Designing an antibody Fv against an Acidithiobacillus ABC transporter C-terminal domain-containing protein

The target was an ABC transporter C-terminal domain-containing protein from Acidithiobacillus, possibly just one domain of it: MSYKETQELATLPVQIEALEKEQGEIAATLALPETYQNPERLREMQARADTVSTSLTKAYGRWESLEEKAAALAADS

The starting Fv, numbered sequentially along its heavy (H:) and light (L:) chains, was: VH: QVQLVQSGAEVKKPGASVKVSCKASGYTFKTSHMHWVRQAPGQGLEWIGEFKPLLGTPNYNEKFKSKATMTVDTSTNTAYMELSSLRSEDTAVYYCASDERLLSGRALDYWGQGTLVTVSS VL: DIQMTQSPSSLSASVGDRVTITCSASSSVIYLYWYQQKPGKAPKLLIYDTSKLQSGVPSRFSGSGSGTDYTFTISSLQPEDIATYYCQQNFALPWTFGQGTKVEIK

Predicted complex (target, then binder):
Amino acid sequence: MSYKETQELATLPVQIEALEKEQGEIAATLALPETYQNPERLREMQARADTVSTSLTKAYGRWESLEEKAAALAADS
Amino acid sequence: QVQLVQSGAEVKKPGASVKVSCKASGYTFKTSHMHWVRQAPGQGLEWIGEFKPLLGTPNYNEKFKSKATMTVDTSTNTAYMELSSLRSEDTAVYYCASDERLLSGRALDYWGQGTLVTVSS
Amino acid sequence: DIQMTQSPSSLSASVGDRVTITCSASSSVIYLYWYQQKPGKAPKLLIYDTSKLQSGVPSRFSGSGSGTDYTFTISSLQPEDIATYYCQQNFALPWTFGQGTKVEIK
């Protein structure tokens, strides 16, 4: 693996953890009855939830790809 | 090919503990999360929690936080769930399940065969 | 906890019928998941991210919806589709399943 890929692999778990924490915060907000009394806030939270879900999908996919590459290179050495 | 192979059925008395194992093969254990789901006889599915091997931490359903303890052994790719202070209402089939190695969206697409735990006096 | 309510709880249909199951969440979720469980077997993932078919799943299965209201459809029921179907959300902890819908052949 390249130096850049090795650094990316090291940071992805931290990035994923941060995104999962944000998803939990959004879920908590969407569970509050007062959120549904404010249409602008509801729309904002749903949009952020969609963005976080998309970012998690990309981050997990990239993480799995880099871990597979690292495992393949270790088996060859 | 992904496989999750669970330990065999257990019969326990109230107050005892049981430890169910789930041995994984055919995928990258480190980047997948291991989940535990139970199903009481004739009932639906109930999520117990997940373990994130890379972080070494579980997330429990609060309902089960004092009942279940989830651990992993990454050297053997084996997940464990211990149930303590068993009661008759803990009688259920317990499944381990993991997400697909390359799947985004974190679905439960690989399941063990289930372990029946029967608690009777 | 987000409550997931499926409708109907059970249904009986003929081979070739279109079958529809709904799943309602007590608060907004972003994606929904559908599982099939045959008697004596572990659940099997059919639909992920609301509408995407898992590998090897026949195209007669489909999913749709958004927000709190989701639908699962079998376009032409087959004898091997006798099972209980569960919806599931993974947006909020704890992850929760619907109560299940038992599908039988007349």

All structures and changes in binding described here were predicted by computer, and none was measured.

The first mutant, with H:T31Y and H:R106Y, was a poorer predicted binder than the starting design. It put tyrosines into CDR-H1 and CDR-H3, but neither design could be placed reliably on the target, so no contacts explained the difference. The start remained the working design.

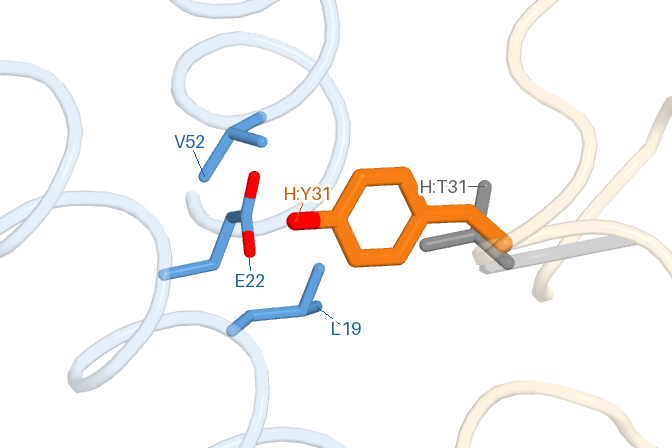
H:T31Y near target Leu19, Glu22 and Val52, with the old binder laid onto the new pose; old side chains are gray, new ones orange and target residues blue. In every panel, a dashed line is a polar contact in that particular model; the text goes by what most predictions agree on, which may be fewer bonds.

With H:T31S, H:L102I, H:R106F and L:F91L, predicted affinity rose, and this became the working design. A defined pose emerged. H:Ser31 lay against target Trp63 and Glu64, hydrogen-bonding to the latter. In CDR-H3, H:Ile102 met target Tyr60 and H:Phe106 met Leu56, while L:Leu91 in CDR-L3 covered Ala27 and Leu30. Nonpolar side chains probably suited these hydrophobic helical surfaces, though no single mutation could be credited.

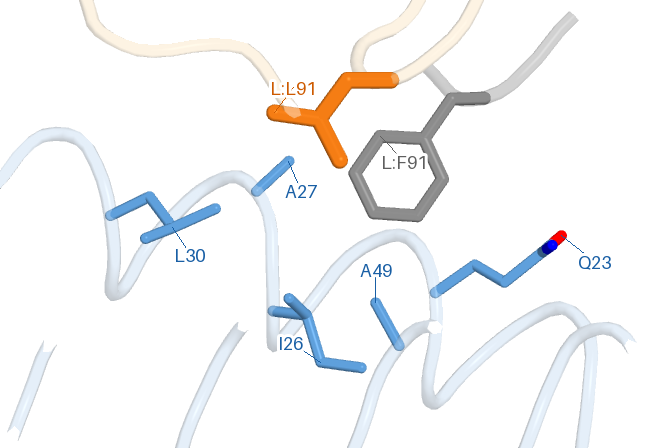
L:F91L beside target Gln23, Ile26, Ala27, Leu30 and Ala49.

H:P58T came out ahead in the prediction and was kept. Neither residue at this CDR-H2 position made lasting contact with the target. Replacing proline frees the backbone and restores an amide hydrogen, so the benefit may have come indirectly through the loop's shape.

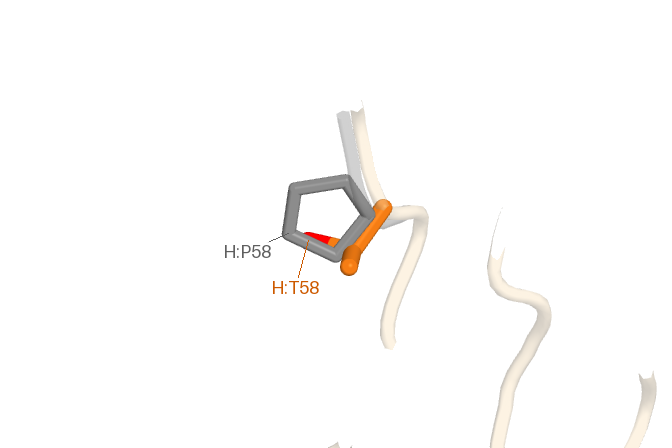
H:P58T, with no target residue close enough to draw.

Pairing H:L54F with H:F106L was predicted to weaken binding greatly. H:Leu54 in CDR-H2 had nestled among target Pro13, Ile16, Tyr60 and Trp63, and H:Phe106 had rested on Leu56. The mutant had no dependable pose. A ring may have crowded the first site, or leucine may have underfilled the second.

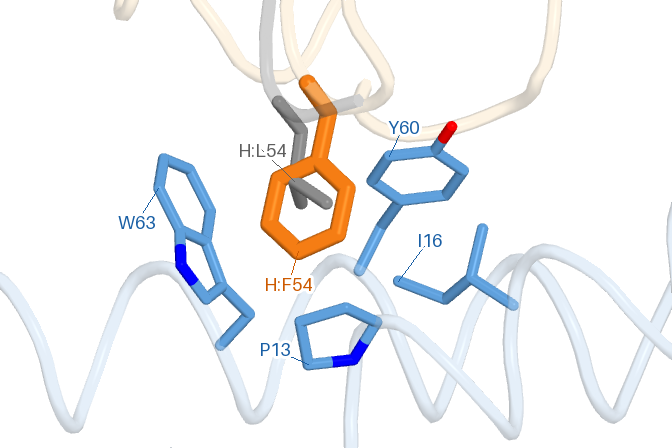
H:L54F among target Pro13, Ile16, Tyr60 and Trp63.

The combination of H:K30T, H:S31T, H:F106R and L:L91F fell far behind in the prediction. It replaced H:Lys30, which had leaned on target Trp63, and restored the starting residues at the positions contacting Glu64, Leu56, Ala27 and Leu30. The pose became uncertain again, consistent with those earlier substitutions mattering as a group, although the loss of lysine could also have contributed.

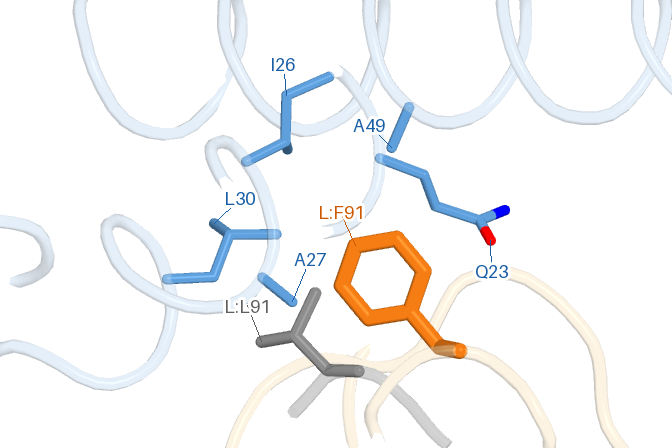
L:L91F beside target Gln23, Ile26, Ala27, Leu30 and Ala49.

Predicted affinity fell with H:S31F and H:L54T. H:Phe31 spread across target Trp63, Glu64 and Glu67 but could not make serine's hydrogen bond, and H:Thr28 lost its own bond to Glu64. H:Thr54 bonded to target Glu17, while both it and H:Leu55 lost touch with Pro13. New salt bridges, from H:Lys30 to Glu67 and H:Lys52 to Glu17, apparently did not make up for these losses.

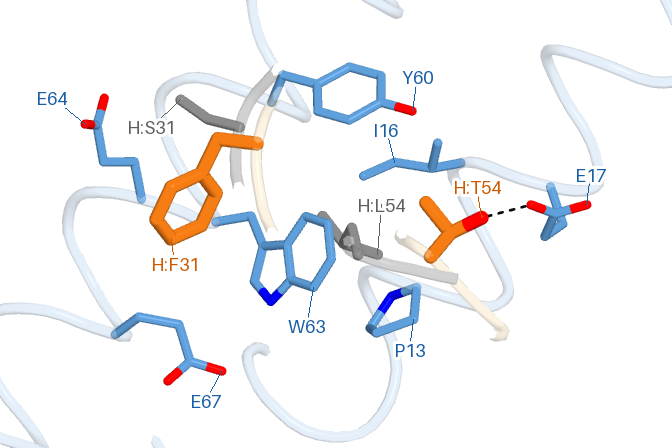
H:L54T and H:S31F with target Pro13, Ile16, Glu17, Tyr60, Trp63, Glu64 and Glu67.

A mutant carrying H:I102L and L:V29I was a poorer predicted binder. H:Leu102 kept isoleucine's contact with target Tyr60 and also reached Glu64, but H:Ser31 no longer hydrogen-bonded to that glutamate. The different branching may have disturbed this polar contact. L:29 in CDR-L1 had no consistent target contact either way, though an indirect effect remained possible.

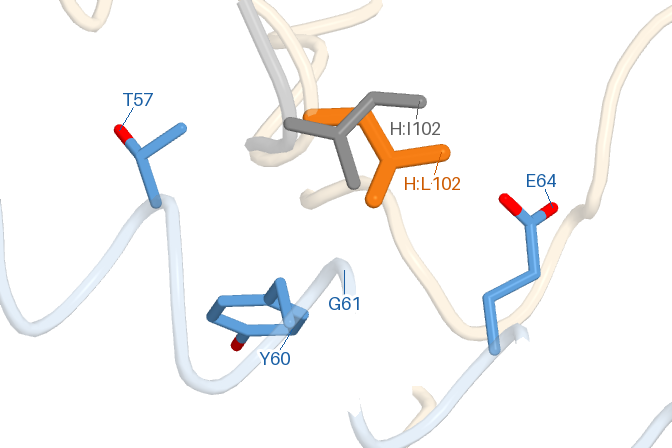
H:I102L near target Thr57, Tyr60, Gly61 and Glu64.

H:D109N left predicted affinity essentially unchanged and was not adopted. It removed a negative charge from CDR-H3, but neither side chain engaged the target steadily. Elsewhere, L:Ile30 lost contact with target Ala49, at little apparent cost.

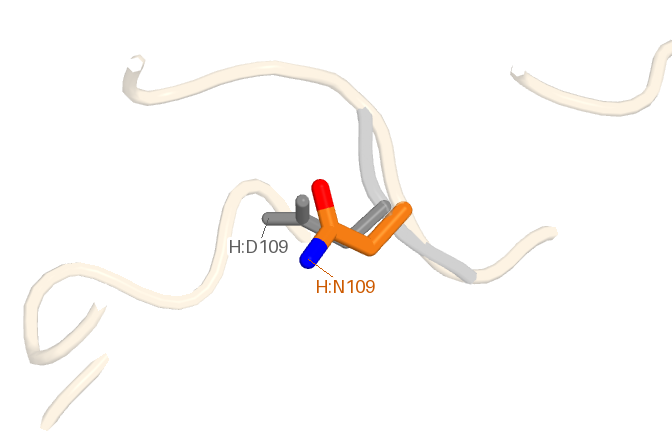
H:D109N, with no target residue within drawing range.

Together, H:P53I and H:T57K were predicted to strengthen binding, and both entered the working design. H:Thr57 had made no regular contact, whereas the longer, positive H:Lys57 reached target Glu17 and formed a salt bridge. That was a plausible source of the gain. H:53 stayed off the target before and after, but losing its proline may also have helped CDR-H2.

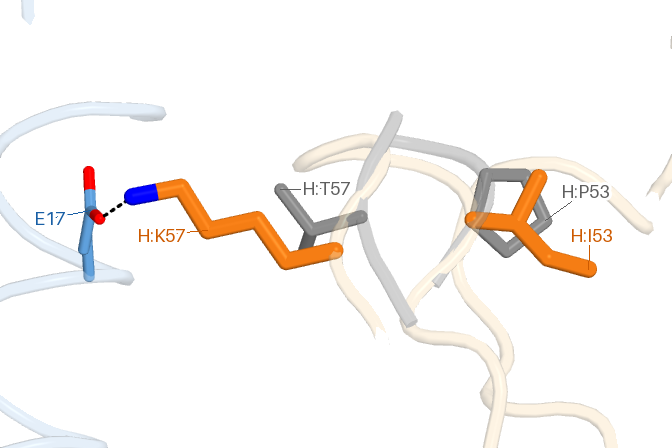
H:T57K and H:P53I, shown with target Glu17.

Predicted affinity dropped sharply with H:K30L, H:L54M, H:R101H and L:S28I. H:Leu30 gave up lysine's contact with target Trp63, and H:Met54 kept Trp63 but lost Pro13 and Tyr60. H:His101 still touched Tyr60 but lacked arginine's salt bridge to Glu20. H:His33 also lost its hydrogen bond to Glu20, and H:Ile102 left Tyr60. L:Ile28 went beyond serine's glancing contact, packing against target Leu30, Tyr36 and Leu42 with a backbone hydrogen bond to Tyr36. The heavy-chain losses seemed to outweigh this gain.

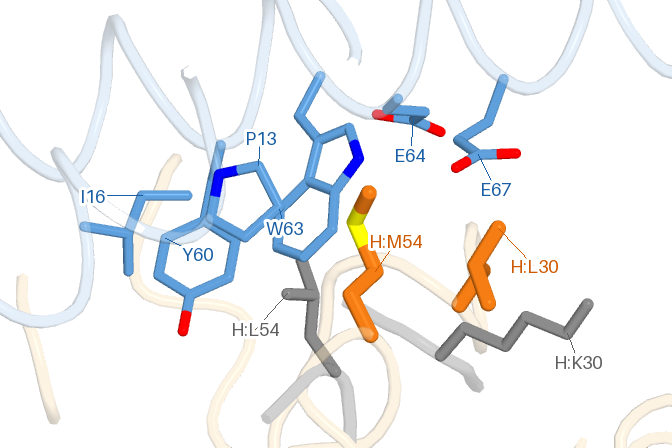
H:L54M and H:K30L with target Pro13, Ile16, Tyr60, Trp63, Glu64 and Glu67.

Introducing H:K52H, H:R101L, L:L91S and L:A92S gave a much poorer predicted binder, with no reliable pose. H:Lys52 and H:Arg101 had both formed salt bridges to target Glu20, which mostly neutral histidine and nonpolar leucine would hardly replace. The serines meanwhile made CDR-L3 more polar where L:Leu91 had covered target Ala27 and Leu30 and L:Ala92 had grazed Ala27. Either change in chemistry could have hurt.

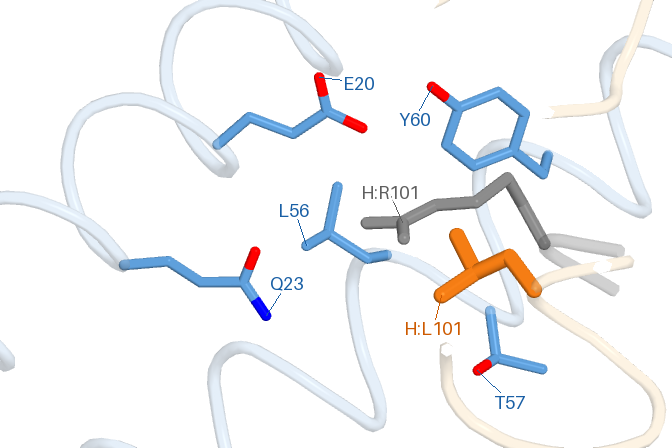
H:R101L near target Glu20, Gln23, Leu56, Thr57 and Tyr60, with the mutant laid onto the earlier pose.

H:R101Y with L:Y31A came out far behind in the prediction. H:Arg101 had joined target Glu20 and Tyr60, while L:Tyr31 had lain on Ala49 and hydrogen-bonded to Asp50 and the backbone of both. Neither replacement held a contact. The Fv shifted, forming other heavy-chain contacts, but H:Thr28 left Glu64, and H:Lys30 and H:Ser31 left Trp63. This suggested that one or both original residues anchored the pose.

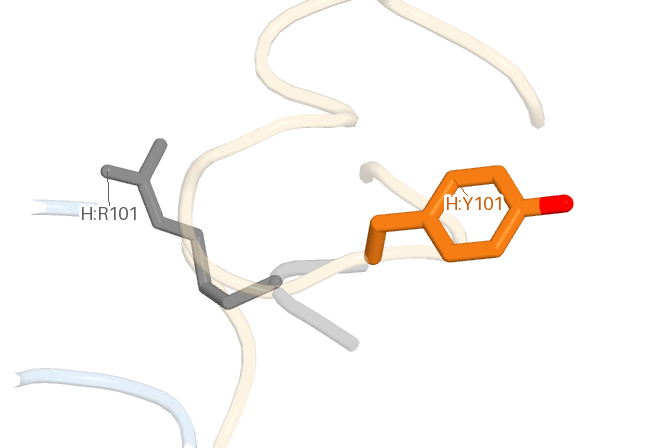
H:R101Y with the old binder laid onto the new pose and no target residue near enough to draw.

H:L55I and H:F106I were predicted to weaken binding substantially. H:Leu55 had spanned target Pro13, Ile16 and Glu17, but isoleucine retained only Glu17. H:Ile106 merely brushed Gln23, leaving the Ser53 and Leu56 surface that phenylalanine had covered. The H:Ser31 bond to Glu64 and the H:Leu54 contact with Pro13 also disappeared. Both replacements were hydrophobic, so shape and reach were the likely problems.

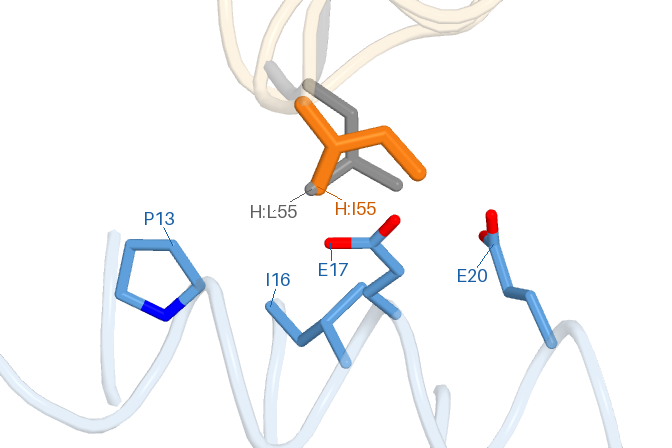
H:L55I beside target Pro13, Ile16, Glu17 and Glu20.

When H:F106I was paired with L:L91I instead, predicted affinity fell below that of the working design. L:Ile91 preserved leucine's contacts with target Ala27 and Leu30, but H:Ile106 again missed Ser53 and Leu56, and H:Ser31 again lost its bond to Glu64. The repetition pointed toward a need for phenylalanine's reach. The milder decline hinted that H:L55I had added a penalty of its own in the previous mutant.

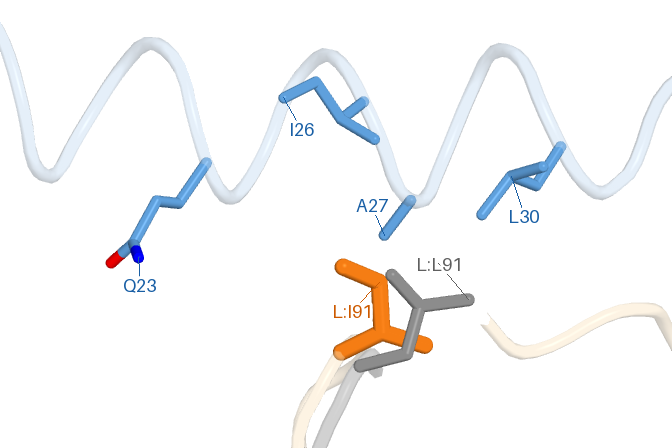
L:L91I beside target Gln23, Ile26, Ala27 and Leu30.

L:Y31D alone made a far poorer predicted binder, and the pose could no longer be established. Tyrosine had offered a ring to target Ala49 and hydrogen bonds around Asp50. Aspartate is much shorter and would probably be repelled by Asp50. Since the alanine-containing mutant had also fared badly, losing the tyrosine may have mattered as well as adding the charge.

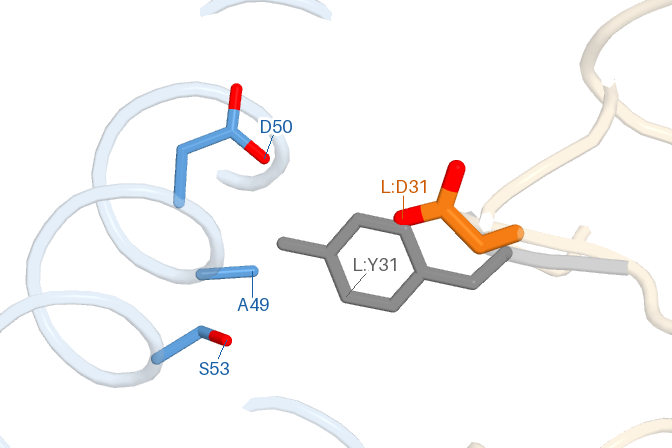
L:Y31D near target Ala49, Asp50 and Ser53, with the mutant laid onto the earlier pose.

The set H:L55F, H:F106Y, L:L91F and L:A92D lowered predicted affinity steeply and yielded no trustworthy pose. It added bulk where leucines had met target Pro13, Ile16, Ala27 and Leu30, a hydroxyl to the ring facing Leu56, and a charge beside Ala27. Crowding or poorly accommodated polar groups could have been responsible, but the mutations could not be separated.

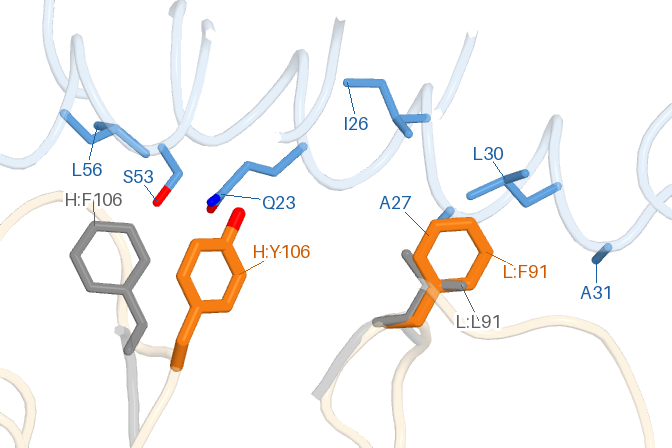
H:F106Y and L:L91F with target Gln23, Ile26, Ala27, Leu30, Ala31, Ser53 and Leu56, the mutant laid onto the earlier pose.

H:S104G with L:I30L came out ahead in the prediction, and both were kept. H:Gly104 just touched target Thr57, where serine had made no stable contact. L:Leu30 retained target Leu30 and Gln46 but gave up Ala49, and H:Ser31 gained contact with Tyr60. Glycine may have let CDR-H3 settle closer, though these small changes did not clearly explain the gain.

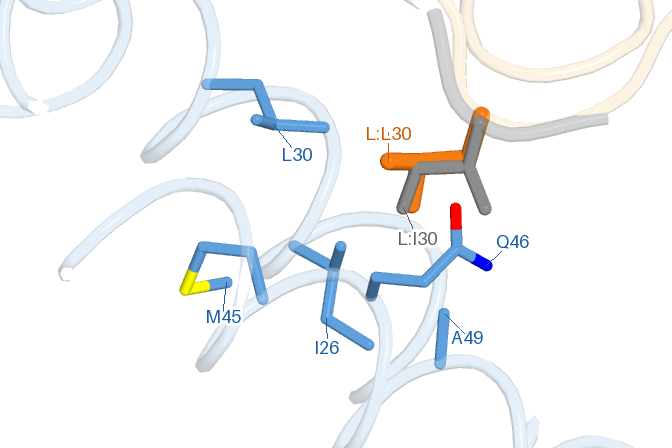
L:I30L among target Ile26, Leu30, Met45, Gln46 and Ala49.

This was the best design overall, a far better predicted binder than the start, with a confidently modelled interface. It carried H:T31S, H:P53I, H:T57K, H:P58T, H:L102I, H:S104G, H:R106F, L:I30L and L:F91L.

Its sequence was: VH: QVQLVQSGAEVKKPGASVKVSCKASGYTFKSSHMHWVRQAPGQGLEWIGEFKILLGKTNYNEKFKSKATMTVDTSTNTAYMELSSLRSEDTAVYYCASDERILGGFALDYWGQGTLVTVSS VL: DIQMTQSPSSLSASVGDRVTITCSASSSVLYLYWYQQKPGKAPKLLIYDTSKLQSGVPSRFSGSGSGTDYTFTISSLQPEDIATYYCQQNLALPWTFGQGTKVEIK

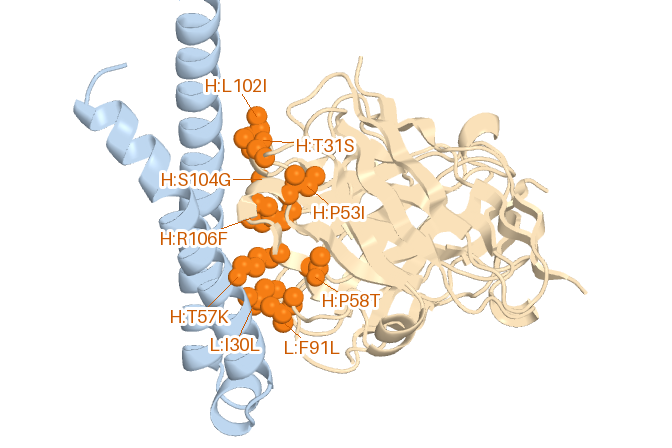
The final complex, with the target pale blue, the binder pale orange and side chains that differ from the start as orange spheres.

On this helical target, the predictions favored well-fitted hydrophobic side chains: H:Leu54 and H:Leu55 around target Pro13, Ile16 and Trp63, H:Ile102 on Tyr60, H:Phe106 on Ser53 and Leu56, and L:Leu30 and L:Leu91 around target Leu30. They favored positive partners for the nearby glutamates, with H:Lys52 and H:Arg101 at Glu20 and H:Lys57 at Glu17. Hydrogen bonds came from the small hydroxyl residues H:Thr28 and H:Ser31 at Glu64, from H:His33 at Glu20 and Tyr60, and from L:Tyr31 at Gln46 and Asp50. H:Glu100 remained close to the like-charged Glu64, an untested possible liability.

The predictions argued most directly against aspartate in place of L:Tyr31 and against keeping proline at H:58. With less certainty, because the mutations came in groups, they disfavored removing the positive charges at Glu20, replacing H:Phe106 with an aliphatic residue, and putting aromatic rings at H:31, H:54, H:55 or L:91.